The binder in this study covers a surface of a Brevundimonas surface-adhesin E family protein where strands, helices and loops meet. It is a 93-residue minibinder. Nothing here has been tested at the bench: all structures and effects on binding come from a model.

Target sequence: MLKSMFVGAAALMLSAGAAAAGEWEAIAISDNAVMAVDWQSMRINGSMRRINTALVAVEPEPGQFDWATSLLDVDCSRPRYRTIQSSFYFIDGSSASDDFIGDDSWTDINSGSLMEDMRSEVCAASAGKEGYFDDPQTFAINARRVMLEAQ

Starting binder: SRRKVIGLAIAAAARSLKNVKKAIAILKQLAEALEEEVEDEEDEEDKEELEVHVEGLRKKIEAMENGEEDKEVLQRKIERLAEETARIMRRRR

Co-folded model of the target and the binder:
């Protein structure tokens, strides 16, 4: 389930050699996952927004990824997104599986979903919004701890 | 760092509104982290401001745990508490 939510292109932020620290903020929460976006990465082109996101698995099955990043296009004029690339990691930052590369196809967003919460936040955000974490691995470590302690 | 964890707890509480019990548990973690922040604050005026906020937060958490308010009322209170805390922490940034 978590892998299929991020069926998409790896964020190239690691391969691109980040020029600036990220601005990661949690924007959607479920019982077993936390989703964040990197506000520093957001690019606005008309009604479309391109942004790096992260998904943190609170209690993954053994051998499954601990956290993943995805570069998404979010359509603010109708409820859909597409994944450009995703990368999957263990908690220590090592790769958990091959990257996913998208095919430019759009995925509809259902109302009441985690992705709708993400779209709502992304489409309402101003340029230059700030987050709380400068990298997704540190975000993932802390998000998991907070969620586990809340059980 | 503790300030980053505080920011995460604020966001997590505000976004856990569908599960009020979990949101309240996260607010408790937030209160604990803020109490540690108070102890480390060297500016007496800033320390007093944060102490007052934490005391208010603790009282509101206890009231929500002991009360019988309906879910929608609790959701609005939790959201307001998270927003108020975020404003205070942004000023100290």
């Amino acid at each position: 389930m978590l892998k299929s939510m991020f069926v998409g292109a790896a964020a190239l932020m690691l391969s691109a050699g980040a020029a600036a620290a990220g601005e990661w903020e949690a924007i959607a929460i479920s019982d077993n996952a936390v989703m964040a976006v990197d506000w520093q990465s957001m690019r606005i082109n008309g009604s479309m927004r391109r942004i790096n996101t992260a998904l943190v698995a609170v209690e993954p099955e053994p051998g499954q990824f601990d956290w993943a990043t995805s570069l998404l296009d979010v359509d603010c004029s109708r409820p859909r997104y597409r994944t450009i690339q995703s990368s999957f990691y263990f908690i220590d930052g090592s790769s958990a599986s091959d990257d996913f590369i998208g095919d430019d196809s759009w995925t509809d967003i259902n109302s009441g979903s985690l992705m709708e919460d993400m779209r709502s936040e992304v489409c309402a955000a101003s340029a230059g919004k700030e987050g709380y974490f400068d990298d997704p691995q540190t975000f993932a470590i802390n998000a998991r701890r907070v969620m586990l302690e809340a059980q | 760092s503790r300030r980053k964890v505080i920011g995460l707890a604020i966001a997590a509480a505000a976004r856990s509104l569908k599960n009020v019990k979990k949101a309240i548990a996260i607010l408790k973690q937030l209160a604990e982290a803020l109490e540690e922040e108070v102890e480390d604050e060297e500016d007496e005026e800033d320390k007093e401001e944060l102490e007052v906020h934490v005391e208010g937060l603790r009282k509101k958490i206890e009231a929500m745990e002991n009360g019988e308010e309906d879910k929608e009322v609790l959701q609005r209170k939790i959201e307001r508490l998270a927003e108020e805390t975020a404003r205070i922490m942004r000023r100290r940034r």

Each design is compared with the parent sequence, the best one so far. All substitutions are in the binder, which at first has no reliably modelled position on the target.

## Design 1

What does L8A/K22A do in the first and second helices?

Prediction: The pair is predicted to weaken binding and is dropped. Neither version docks convincingly, so contacts cannot explain the difference.

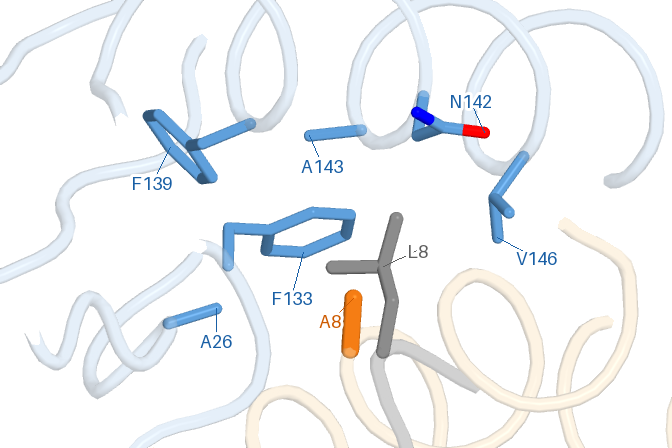
L8A near target Phe133 and Phe139, with the old side chain gray, the new one orange and target residues blue. The close-ups each come from a single predicted structure, whose polar contacts are dashed; the description keeps to bonds found in a majority of the models.

## Design 2

How does L8N/R93F, in the first helix and at the tail, fare?

Prediction: It underperforms in silico, and the parent sequence stays. Position 8 turns polar and the tail aromatic, but there is still no dependable pose to interpret.

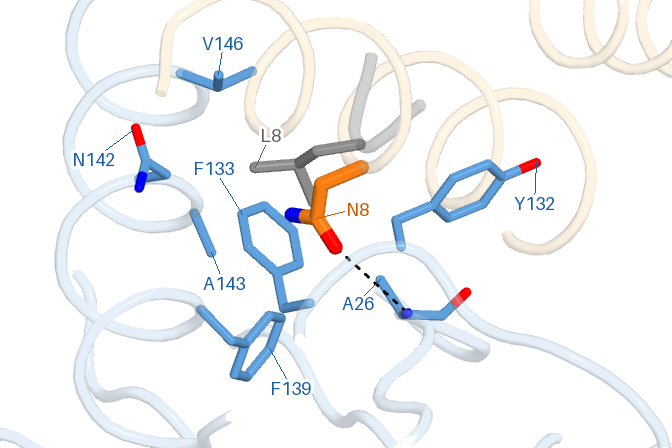
L8N near target Phe133, Phe139 and Asn142.

## Design 3

What follows from K22L/A25G/E68D?

Prediction: Predicted affinity is far higher, and this becomes the parent sequence. A defined pose emerges: in the second helix, binder Leu22 rests against target Met147 and binder Gly25 grazes target Ala150. Asp68, in a binder loop, makes no lasting contact. Leucine plausibly suits a nonpolar methionine better than lysine does, but no substitution is tested alone.

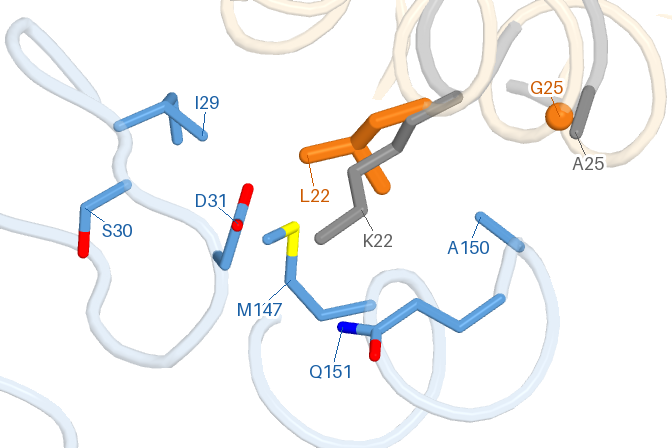
K22L and A25G with target Met147, Ala150 and Gln151.

## Design 4

What is the effect of L8I/R15A/N19D?

Prediction: It is predicted to destabilize the complex severely and is discarded. In the parent sequence, Leu8 nestles against target Phe133, Phe139, Asn142 and Ala143. Binder Arg15 forms salt bridges with target Glu25 and Glu121 and hydrogen-bonds to the target's Ala26 backbone, while binder loop residue Asn19 hydrogen-bonds to target Asp31.

The variant has no reliable pose. Reshaping the leucine, removing the arginine and placing like charges together could each contribute.

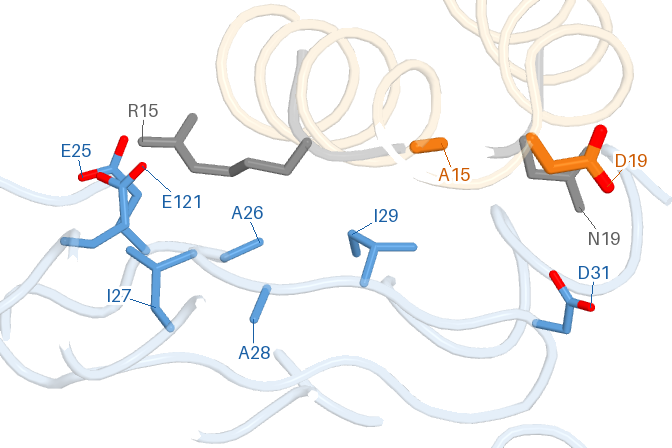
R15A and N19D, laid onto the earlier pose, with target Glu25, Asp31 and Glu121.

## Design 5

How does K4F/S16P/L22A compare?

Prediction: Binding is predicted to weaken greatly, so the parent sequence stands. Its first-helix Lys4 lies against target Phe133 and pairs with target Asp134, its Ser16 touches target Ile29, and its Leu22 meets target Met147. The variant no longer docks convincingly, perhaps because it loses a charge, constrains a loop or shortens a nonpolar side chain.

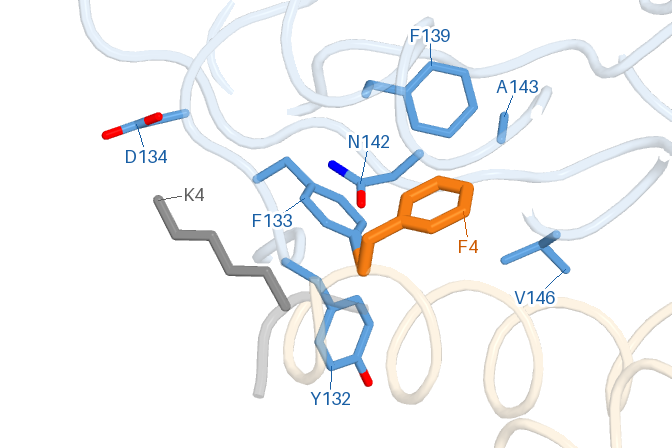
K4F near target Tyr132, Phe133 and Asp134.

## Design 6

What happens with A12V/Q29L, in the first and second helices?

Prediction: Predicted affinity is lower, and neither is kept. Binder Val12 touches target Ile29, as alanine did. Binder Leu29 retains glutamine's contacts with target Glu149 and Ala150 and adds Val146. Binder Leu8 also reaches target Val146, while binder Val5 leaves target Asn142. These contacts do not clearly explain the decline.

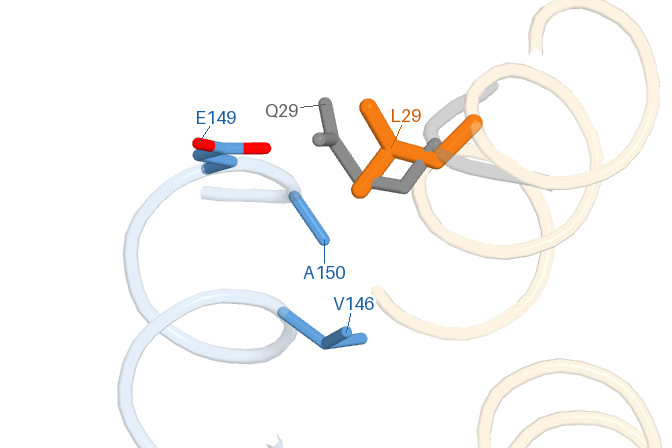
Q29L with target Val146, Glu149 and Ala150.

## Design 7

What does A82P/R92M do in the fourth helix?

Prediction: The pair outperforms the parent sequence in silico and replaces it. Neither position steadily touches the target before or after, so the contacts offer no explanation.

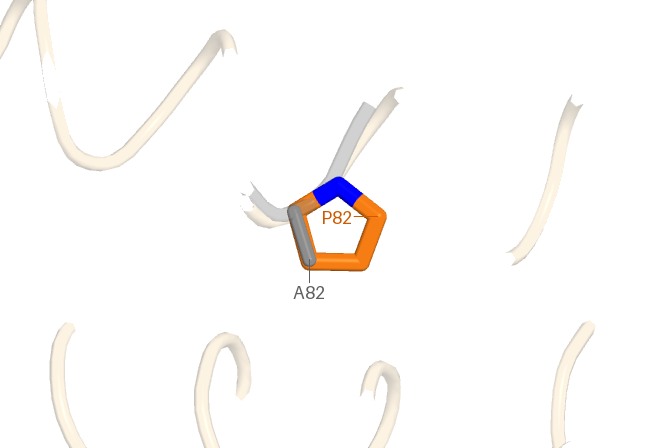
A82P, with no target residue close enough to be drawn.

## Design 8

How does the complex respond to L8F/G25I?

Prediction: It is predicted to be strongly destabilized, and both substitutions are rejected. Binder Phe8 keeps most of leucine's partners, loses target Asn142 and adds target Ala26, Val34 and Met147. Binder Ile25 presses on target Ala150, which glycine only brushed. The contact spreads, but the extra bulk may strain the fit.

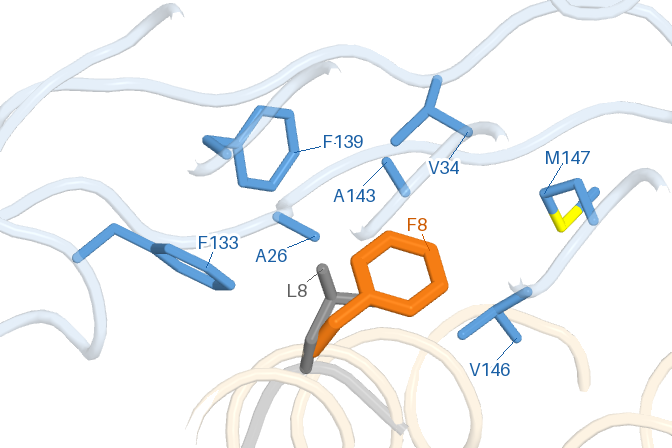
L8F with target Val34, Phe133, Phe139 and Met147.

## Design 9

What comes of N19H/I26W, in a loop and the second helix?

Prediction: This design underperforms badly in silico and is set aside. Binder His19 loses asparagine's hydrogen bond to target Asp31. Binder Ile26 lightly touched target Ile29, Val146, Met147 and Ala150, whereas Trp26 lies against target Phe133 and Phe139 in a shifted pose. Binder Leu22 also leaves target Met147. Tryptophan may be too large for the original arrangement, though the lost hydrogen bond could matter too.

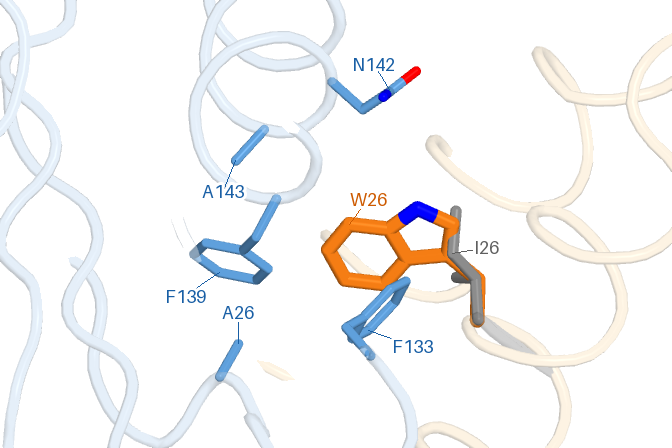
I26W near target Phe133 and Phe139, with the old binder laid onto the new pose.

## Design 10

Where does G7M/L22F leave the binder?

Prediction: Its predicted affinity is much lower, and the parent sequence is retained. In the first helix, Met7 leans on target Tyr132, which glycine scarcely reached. Binder Phe22 keeps target Met147 and adds Ala150, and binder Gln29 gains a hydrogen bond to the target's Val146 backbone. These gains do not account for the drop; crowding is one possibility.

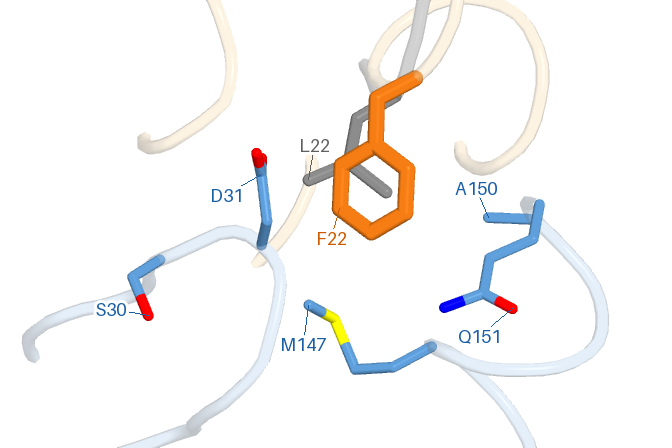
L22F with target Met147 and Ala150.

## Design 11

What does K4G/I26Q change?

Prediction: It is predicted to weaken binding sharply and is not carried forward. No reliable pose remains. Glycine lacks the side chain that reached target Phe133 and Asp134, and glutamine brings a polar group where isoleucine skimmed a nonpolar patch. Either could be responsible.

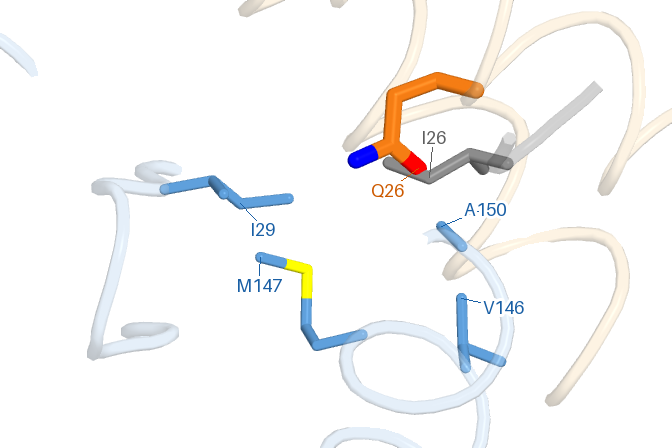
I26Q near target Ile29, Val146, Met147 and Ala150.

## Design 12

How does K4L fare by itself?

Prediction: It is predicted to destabilize the complex, so lysine stays. Binder Leu4 keeps target Phe133 and adds Tyr132 but cannot form the salt bridge with Asp134. Elsewhere, binder Arg15 loses its hydrogen bond to the target's Ala26 backbone, while binder Gln29 gains one to target Val146. The result suggests that nonpolar contact does not replace lysine's charge.

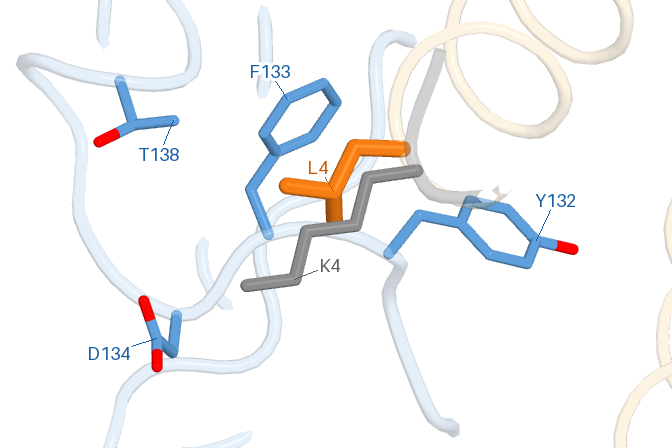
K4L with target Tyr132, Phe133 and Asp134.

## Design 13

What is the result of K4Q/V5E/Q29M?

Prediction: Predicted affinity is far lower, leaving the parent sequence unchanged. Binder Gln4 still touches target Phe133 but lacks the salt bridge to Asp134. Binder Glu5 trades valine's faint contacts for a salt bridge with target Arg145. Binder Met29 extends from target Glu149 to Val146 and Ala150. Losing lysine's charge may again contribute, but the effects cannot be separated.

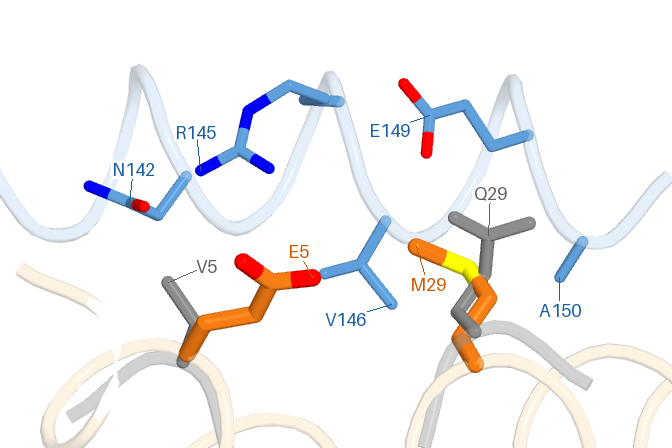
Q29M and V5E with target Arg145, Val146, Glu149 and Ala150.

## Design 14

What does R93Q do at the binder's tail?

Prediction: It is predicted to strengthen binding and joins the parent sequence. A positive charge is removed, but neither residue holds a steady contact with the target, leaving the gain unexplained.

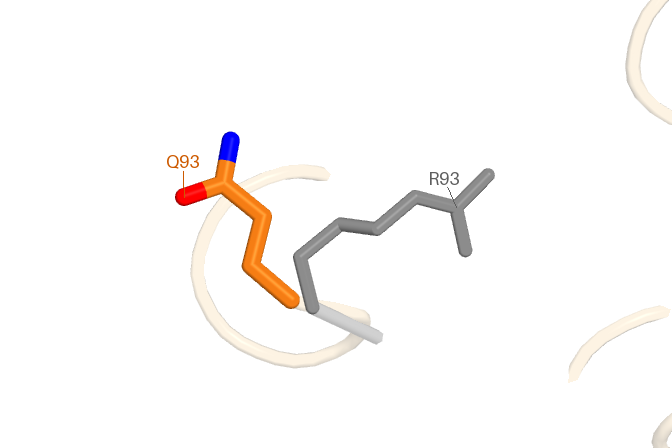
R93Q, with no target residue near enough to be drawn.

## Design 15

How does A12L/E79R, in the first and fourth helices, perform?

Prediction: The pair is predicted to stabilize the complex, and both are kept. Where alanine touched only target Ile29, binder Leu12 also reaches target Ala26, Val34 and Val146. Binder Gln29 now rests on target Val146 too, while position 79 still makes no lasting contact. Leucine probably fills a nonpolar space that valine did not span in Design 6, though E79R may share the credit.

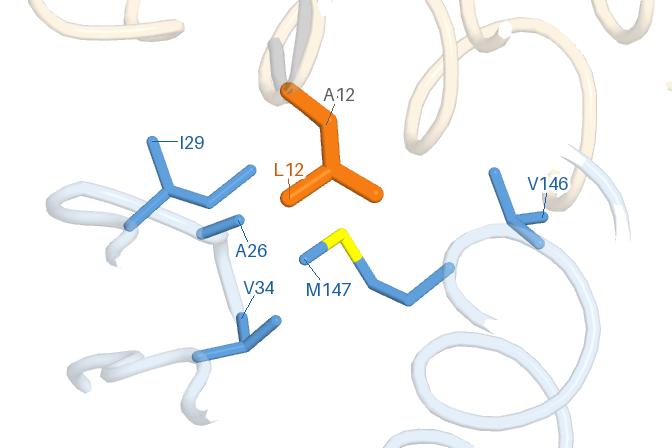
A12L with target Ala26, Ile29, Val34 and Val146.

## What the target wants

Design 15 is the best overall, far outperforming the start in silico, with a confidently modelled interface. It carries A12L/K22L/A25G/E68D/E79R/A82P/R92M/R93Q.

Final binder: SRRKVIGLAIALAARSLKNVKLAIGILKQLAEALEEEVEDEEDEEDKEELEVHVEGLRKKIEAMENGDEDKEVLQRKIRRLPEETARIMRRMQ

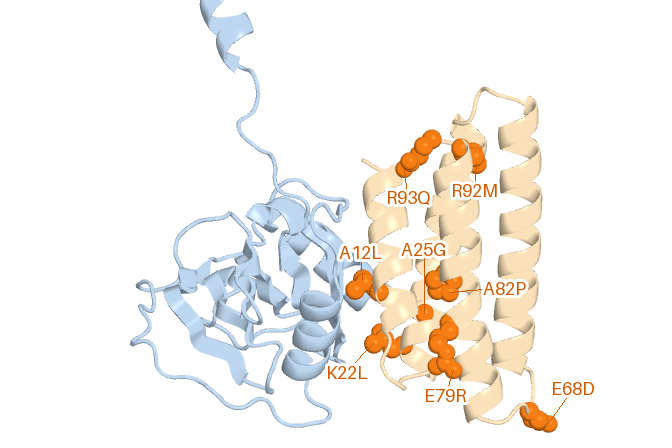
The final complex, with the target pale blue, the binder pale orange and side chains that differ from the start as orange spheres.

The predictions favor a core of medium-sized aliphatic side chains. Binder Leu8 sits against target Phe133, Phe139, Asn142 and Ala143, and binder Leu12 bridges the target's strands and Val146. From the binder's second helix, Leu22 meets target Met147 and Ile26 meets target Ala150.

Around that core, they favor charged and polar residues. Binder Arg15 pairs with target Glu121 and hydrogen-bonds to the target's Ile27 backbone. Binder Asn19 hydrogen-bonds to target Asp31, and binder Gln29 lies along target Val146, Glu149 and Ala150. Lysine is preferred at binder position 4, beside target Tyr132 and Phe133, although its earlier salt bridge is absent from the final model.

The predictions disfavor designs with aromatic residues at binder positions 8, 22 or 26, larger side chains at 7 or 25, or replacements for Lys4, Arg15, Asn19 or Gln29. Apart from K4L, these cautions rest on combined substitutions. Added contact alone is a poor guide to predicted affinity on this surface.